# Reshaping a nanobody's interface with a DUF2922 protein

The surface covered by this nanobody combined helix, strand and loop, with hydrophobic side chains lying among polar ones. It belonged to a DUF2922 domain-containing protein from Lacticaseibacillus, and the sequence used may represent a single domain.

Target sequence: MNNYVISLVYTNGANVKNTFRISGLTKEITEINALQALQQLPEIGGFVDATGEALFVNPIEADVTQTIKTIYKL

Starting nanobody (VHH): QVQLVESGGGLVQAGDSLRLSCAASGRTSGIDIMAWFRQAPGKEREFVAAILWNGGSTYYADSVRGRFTISKDNAKNTVNLRMNSLKSEDTAIYYCAAFRFPFDDSGNVNKLLKYWGQGTQVTVSS

Modelled complex:
């Protein structure tokens, strides 16, 4: 069973890092799709911290992690 | 592909609570984020709250933080918005939304898929 996690990393307007993490993905994530997601998250709008400052202002990187689980049974 | 149906809206008095529900149906397996937006008369639609479908992290607009709670029920494929301490300023049509990133598409530029419900009216009288 393959499991993918993508972390979309940004800084806010004060250069503080904020990460948006999507897990439970079962299909391979291509470079194109990862970078598109990084650009698309801000389109949703409304993601702010407690002071009203936007969390996902400057895109930094998209990190993709694959987890492989192999199960052996009798 | 995805159908979203809101329920639970109505007329209440300031200080009251309401619970909105949004049922998702159709091709829901690819949904990444569920959210609530609202639109008051003469204003633009504004973000209220969002929840990650996997992992359950939540996000809130400043105007509702501490009063509203978004939650999900995986067994029923629903997302809920519990609205406490309602104010007249909360009067709006509340829309359920779902967002899907095109992680499984291989092509050129792929748009973020956005699905919207029909909306449910919440009216808060003083």
């Amino acid at each position: 069973m393959n499991n993918y996690v993508i972390s979309l990393v940004y800084t806010n307007g004060a250069n503080v890092k904020n990460t948006f993490r999507i897990s439970g993905l079962t299909k391979e994530i291509t470079e194109i799709n990862a970078l598109q997601a990084l650009q698309q998250l801000p389109e949703i709008g409304g993601f702010v911290d407690a002071t009203g400052e936007a969390l996902f202002v400057n895109p930094i990187e998209a990190d993709v992690t694959q987890t492989i689980k192999t199960i052996y049974k009798l | 592909q995805v159908q979203l149906v809101e329920s639970g809206g109505g007329l209440v008095q300031a200080g009251d609570s309401l619970r909105l529900s949004c049922a998702a149906s159709g091709r829901t397996s690819g949904i990444d984020i569920m959210a609530w937006f609202r639109q008051a008369p003469g204003k633009e639609r504004e973000f209220v709250a969002a929840i990650l479908w996997n992992g359950g992290s939540t996000y809130y607009a400043d105007s509702v933080r501490g009063r509203f709670t978004i939650s999900k029920d995986n067994a029923k494929n629903t997302v809920n918005l519990r609205m406490n301490s309602l104010k007249s300023e909360d009067t709006a049509i509340y829309y359920c939304a779902a967002f899907r990133f095109p992680f499984d598409d291989s092509g050129n530029v792929n748009k973020l898929l956005k699905y919207w419900g029909q909306g449910t009216q919440v009216t808060v009288s003083s």

All structures and outcomes here were predictions about the interface, and none was backed by experiment. Residues are numbered sequentially along each chain, not by an antibody scheme.

In the starting model, the binder's CDR3 loop lay along the target helix that carries Asn33, Ala37, Gln40 and Ile44. CDR1 and CDR2 met target Phe20 on a strand, and CDR2 reached on to target Ser23, while framework residues touched the loop after the helix. Each mutant carried one change and was compared with the incumbent, the best design up to that point.

## CDR2 at the end of the target strand

The first mutant changed binder Leu52 to Asp, and it outperformed the starting design in silico. Leucine had rested against target Phe20. Aspartate instead sat against target Ile22 and Ser23, hydrogen bonding to both the backbone and the side chain of the serine. A short carboxylate is a good acceptor for such donors, which probably suited this spot where the strand gives way to a loop.

The pose shifted as well, so the gain may not have been purely local. Binder Ile33 reached target Ile22, and binder Phe37 met target Ile44 and Phe47. In exchange, binder Phe47 left target Gly46, binder Ala50 left target Phe47, and binder Asn54 lost its hydrogen bond to the target Ser23 backbone. Asp52 was carried forward.

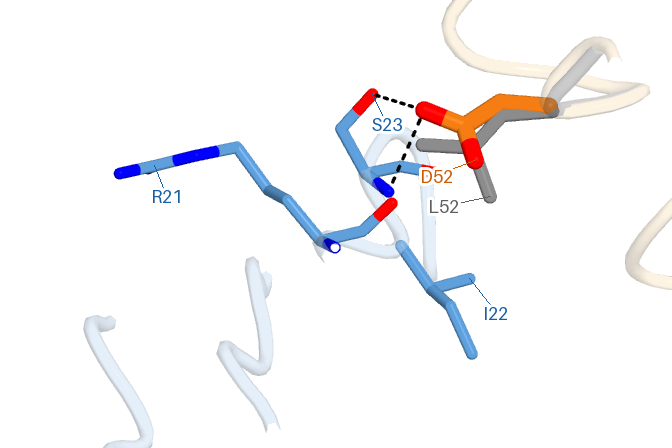
Leu52 to Asp near target Arg21, Ile22 and Ser23, with the old binder laid onto the new pose, the old side chain in gray, the new one in orange and target residues in blue. The close-ups each come from a single predicted structure, whose polar contacts are dashed; some don't hold up in repeat predictions, and the text doesn't count them.

Changing binder Gly56 to Ala was computed to be favorable. Glycine had made no consistent contact with the target, and alanine only grazed target Ser23, too little to explain the result. Alanine allows fewer backbone conformations than glycine, so it may have steadied CDR2. This mutant became the incumbent.

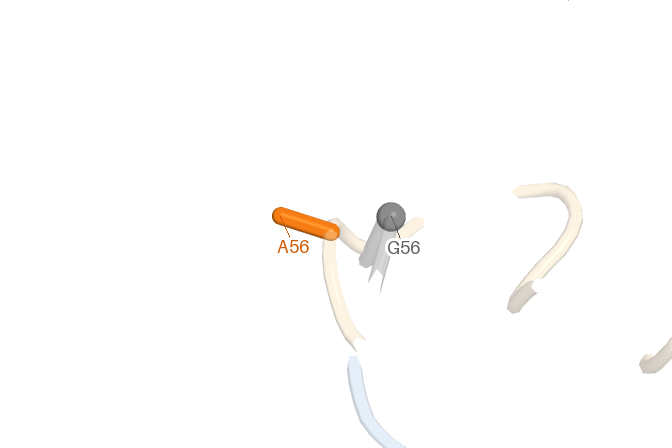
Gly56 to Ala, with no target residue near enough to be drawn.

## The helix flank and the CDR2 turn

In CDR3, binder Leu112 to Asn was predicted to be very harmful. Leucine had lain against target Gln40 and Ile44 while its backbone hydrogen bonded to that glutamine, and asparagine held none of these contacts. Binder Lys114 also came off target Ile44, and binder Asp52 and Ser57 lost contacts with target Ser23. New contacts from binder Phe101 to target Gln40 and from binder Lys114 to the target Glu43 backbone did not compensate. The two side chains are similar in size, so the likely problem was a polar amide facing a greasy part of the helix. Leu112 stayed.

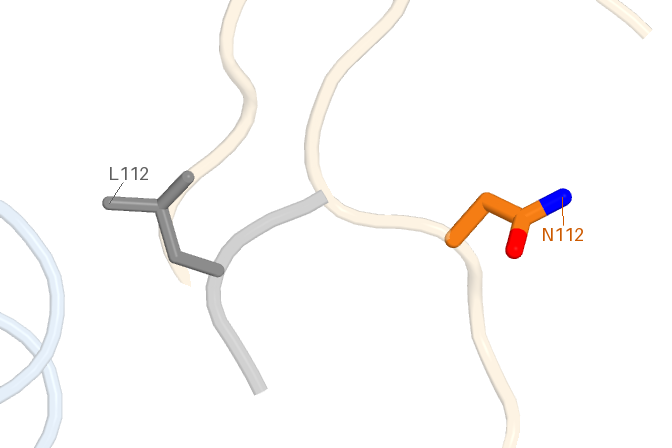
Leu112 to Asn, with the old binder overlaid on the new pose and no target residue in drawing range.

The mutant with binder Gly55 to Ser was far inferior by the score. Glycine had brushed target Ser23 and Gly24, whereas serine made no lasting contact. Nearby, binder Asp52 stopped packing against target Ser23, and binder Ser57 lost its hydrogen bonds to target Arg21 and Ser23, although contacts with target Gly46 and Asn33 appeared elsewhere. Glycine can adopt backbone angles that other residues resist, and the CDR2 turn may have relied on that freedom. The change was dropped.

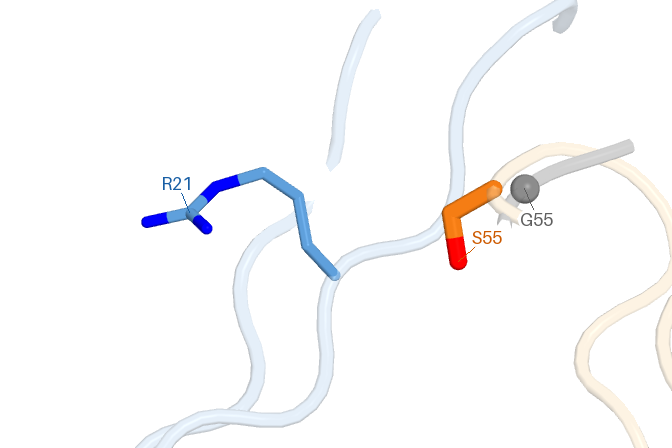
Gly55 to Ser with target Arg21, the old binder superimposed on the new pose.

Binder Lys111 to Tyr was predicted to be harmless but brought no gain. Both side chains only skimmed target Gln40. With so little contact at this CDR3 position, trading a positive charge for an aromatic ring apparently mattered little, and the incumbent stood.

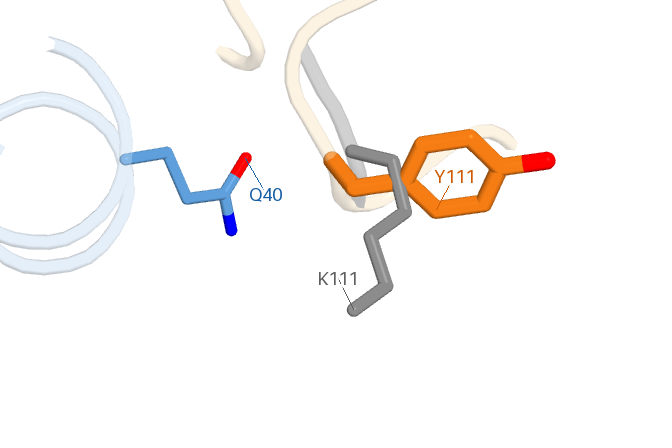
Lys111 to Tyr beside target Gln40.

Changing binder Gly55 to Pro was expected to hurt badly. The light touch on target Ser23 and Gly24 disappeared, binder Asp52 drew away from target Ile22, and binder Lys114 left target Ile44. Proline's ring restricts the backbone and removes its amide hydrogen, so this result also fitted a turn that needed glycine's flexibility. Gly55 was retained.

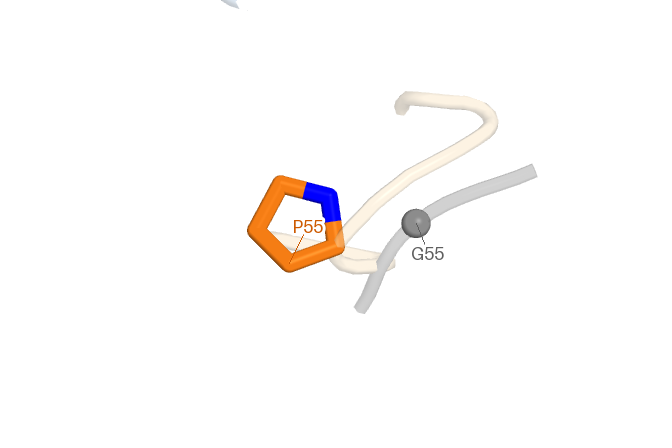
Gly55 to Pro, with the old binder laid onto the new pose and no target residue close enough to show.

## The hydrophobic surface between strand and helix

Binder Phe101 to Ile underperformed by a wide margin in silico. From CDR3, the phenyl ring had bridged target Ile22 on the strand and target Ala37 and Leu41 on the helix. Isoleucine kept only the alanine contact, and neighboring binder Pro102 lost its packing against target Gln36. Hydrophobicity alone seemed insufficient, since the shorter, branched side chain could not span the same surface. The incumbent kept Phe101.

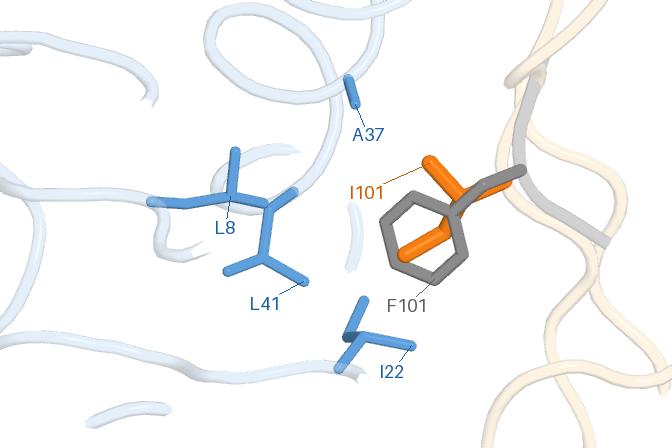
Phe101 to Ile among target Leu8, Ile22, Ala37 and Leu41.

At the base of CDR2, binder Ala50 to Thr was predicted to be helpful. In the incumbent, alanine had touched only target Phe20, while threonine reached target Phe47 as well. The framework also engaged more of the target: binder Phe37 met target Gly46, and binder Phe47 met target Gly46 and Leu55. A slightly larger side chain bearing a hydroxyl may have helped this face of the nanobody settle against the target. Thr50 joined Asp52 and Ala56 in the incumbent.

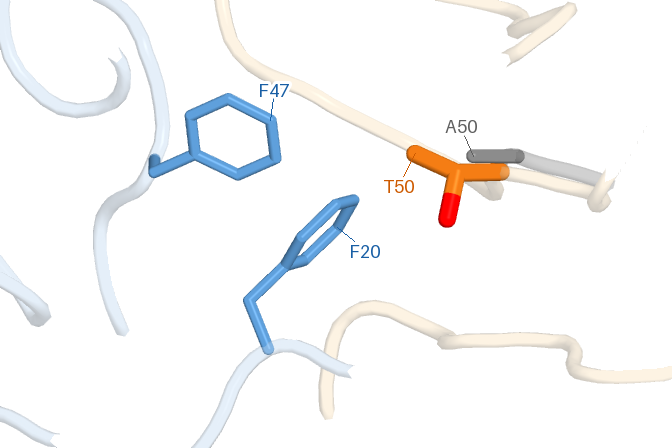
Ala50 to Thr next to target Phe20 and Phe47.

Changing binder Phe99 to Trp, in CDR3, was computed to be unfavorable. Tryptophan preserved the contact with target Ile44 and added target Phe47. However, binder Phe37 lost that same target ring, and binder Phe47 lost target Gly46 and Leu55. The larger indole plausibly crowded out the framework, gaining contact at its neighbors' expense. It was not adopted.

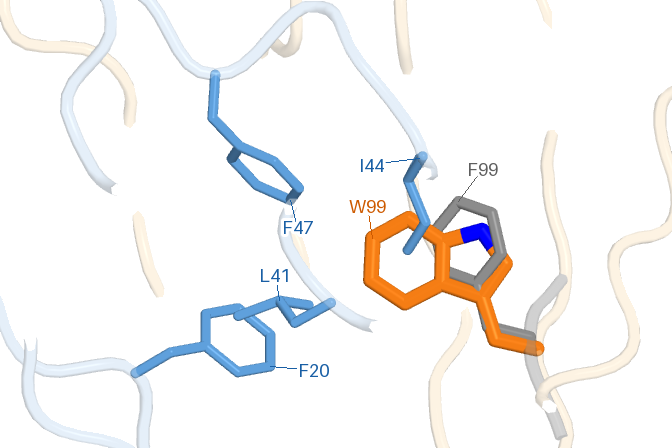
Phe99 to Trp with target Phe20, Leu41, Ile44 and Phe47.

Binder Thr50 to Ser came out about level by the score. Serine gave up target Phe47 and only just reached target Phe20, and framework contacts with target Gly46 and Phe47 fell away. That these losses cost so little argued against extra packing as the whole reason for threonine's earlier gain. The hydroxyl common to both residues may have mattered, although neither showed a hydrogen bond to the target. Thr50 remained.

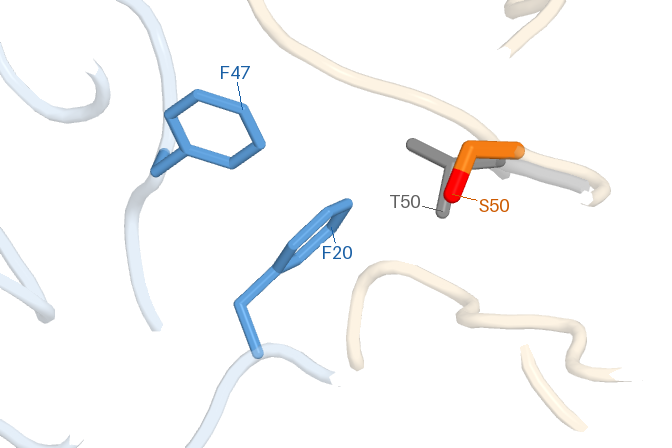
Thr50 to Ser beside target Phe20 and Phe47.

## CDR3 along the helix

The change of binder Lys111 to Gln was computed to be neutral. Like lysine and tyrosine, glutamine made only glancing contact with target Gln40, which again suggested that the interface asked little of this side chain. The incumbent was unchanged.

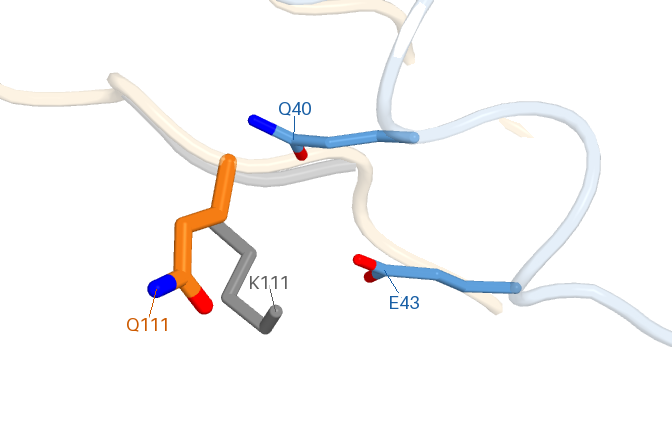
Lys111 to Gln near target Gln40 and Glu43.

Binder Phe103 to Arg was computed to be strongly unfavorable. The ring had nestled among target Ile6, Ile22, Leu25 and Ala37, and arginine abandoned them all for a faint contact with target Asn33. Framework packing against target Gly46 and Leu55 was lost too, while binder Asn110 gained a contact with target Gln36. A cluster of aliphatic side chains offers nothing to offset a buried charge, which probably kept arginine out. The mutant was discarded.

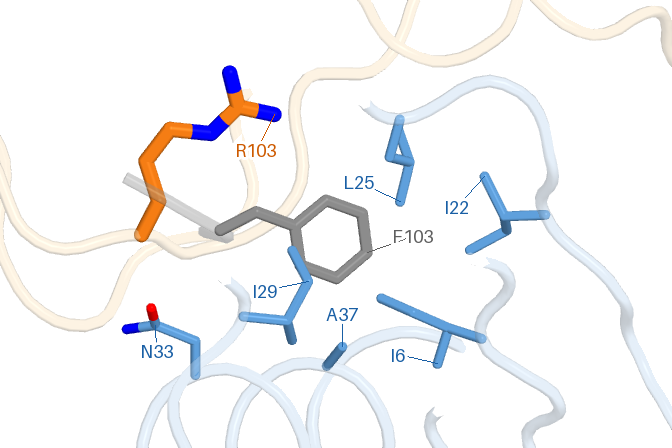
Phe103 to Arg with target Ile6, Ile22, Leu25, Ile29, Asn33 and Ala37.

## The polar rim and the loop before the helix

Changing binder Asn54 to Gln was expected neither to help nor to hurt. The longer amide lay against target Gly24 as the shorter one had, and a distant hydrogen bond from binder Asp105 to target Asn33 vanished at no evident cost. This edge of CDR2 seemed to have room for the extra length, but Asn54 stayed.

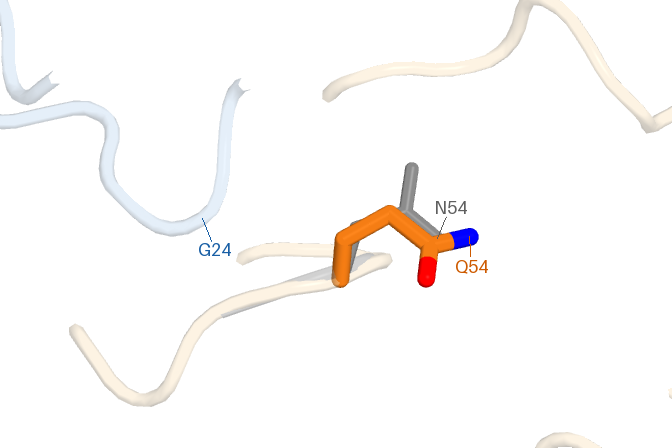
Asn54 to Gln beside target Gly24.

Binder Asn110 to Glu performed on a par with the incumbent in silico. Both residues hydrogen bonded to target Gln40 through their own backbone. Such a bond need not depend on the side chain, which probably explained why a new negative charge was tolerated. The change was not carried forward.

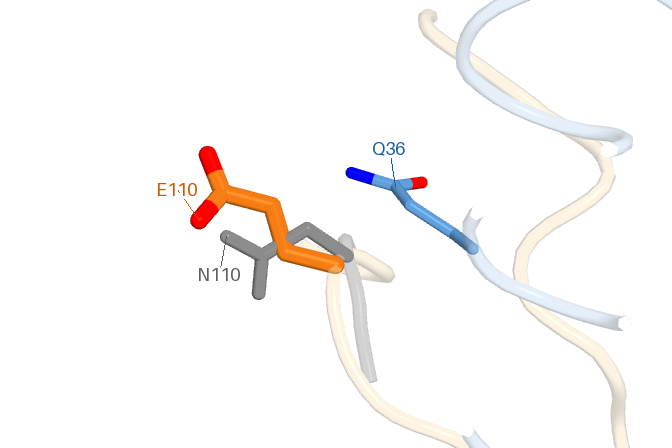
Asn110 to Glu near target Gln36.

Shortening binder Asn54 to Ser was predicted to be harmless, though no improvement. Packing against target Gly24 dwindled to a light touch on target Ser23 and Gly24, and the backbone of binder Ala56 lost a hydrogen bond to target Ser23. Position 54 thus appeared to accept polar side chains both longer and shorter than asparagine. The incumbent held.

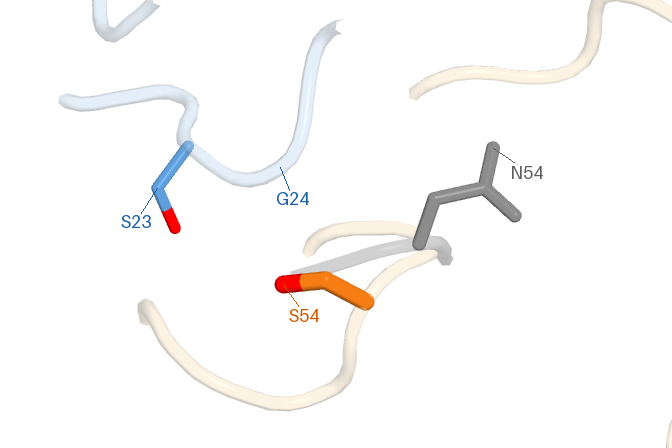
Asn54 to Ser with target Ser23 and Gly24.

The mutant carrying binder Gly55 to Phe was inferior by the score. Where glycine had hardly met the target, the ring leaned on target Asn3 and Gly24. Binder Asn54 gained a hydrogen bond to the target Gly24 backbone, and CDR3 gained contacts with target Lys27 and Ile29. Across the interface, though, binder Phe47 lost target Gly46 and Leu55, and binder Thr50 lost target Phe47. The new packing may have partly repaid the cost of removing glycine, making the setback milder than those with serine or proline. Gly55 was kept.

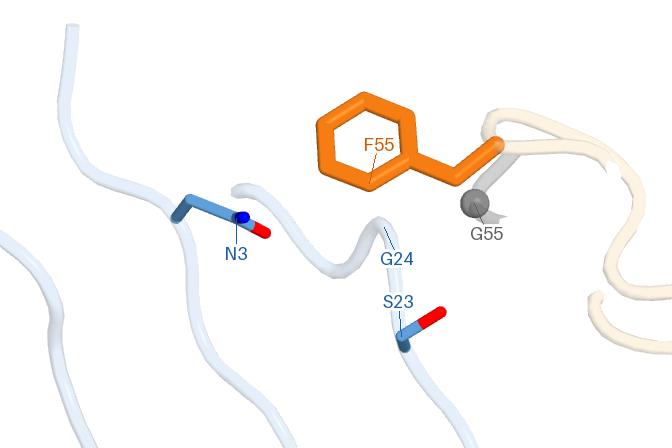
Gly55 to Phe near target Asn3, Ser23 and Gly24.

Binder Phe103 to Gly underperformed in silico. Without the ring, packing against target Ile6, Ile22, Leu25 and Ala37 gave way to marginal contacts with target Lys27, Glu28, Ile29 and Asn33. Binder Asp32 now touched target Leu25 and formed a salt bridge with target Lys27, which also hydrogen bonded to the backbone of binder Phe101. Meanwhile binder Phe47 lost target Gly46 and Leu55, and binder Thr50 lost target Phe47. The penalty was smaller than with arginine, perhaps because glycine let the loop rearrange without accommodating a bulky charge. The change was rejected.

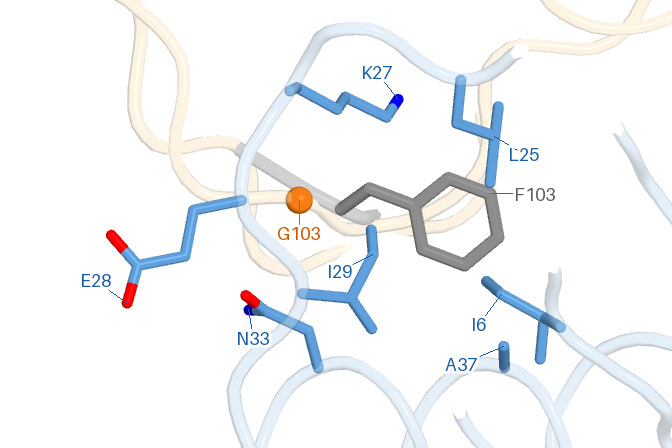
Phe103 to Gly with target Ile6, Leu25, Lys27, Glu28, Ile29, Asn33 and Ala37.

## The interface as a whole

The best design combined three CDR2 changes: Ala50 to Thr, Leu52 to Asp and Gly56 to Ala. It far outperformed the starting nanobody in silico, and its interface was predicted with confidence.

Final sequence: QVQLVESGGGLVQAGDSLRLSCAASGRTSGIDIMAWFRQAPGKEREFVATIDWNGASTYYADSVRGRFTISKDNAKNTVNLRMNSLKSEDTAIYYCAAFRFPFDDSGNVNKLLKYWGQGTQVTVSS

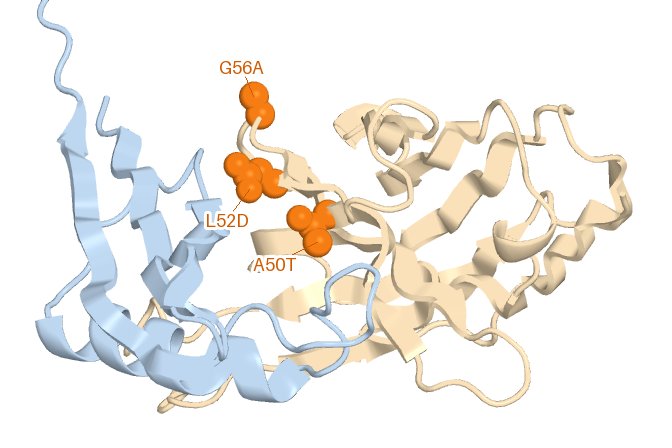
The whole final complex, with the target in pale blue, the binder in pale orange and the side chains that differ from the start as orange spheres.

The predictions favored a binder that covered this target's hydrophobic surface with large nonpolar CDR3 side chains. Binder Phe101 spanned strand and helix, binder Phe103 sat in the cluster around target Ile6 and Leu25, and binder Leu112 lay against target Ile44. At binder position 99, phenylalanine was preferred to the bulkier tryptophan.

In CDR2, the models favored small residues: Asp52 to hydrogen bond with target Ser23, glycine at 55, alanine at 56, and threonine or serine at 50, facing target Phe20. Binder positions 54, 110 and 111 tolerated the substitutions tried without benefiting from them.

The predictions argued against adding a side chain at binder position 55, making 112 polar, or giving up the rings at 101 and 103, especially for a charge at 103. They also disfavored added bulk that won local contacts while the framework lost its own against target Gly46 and Leu55.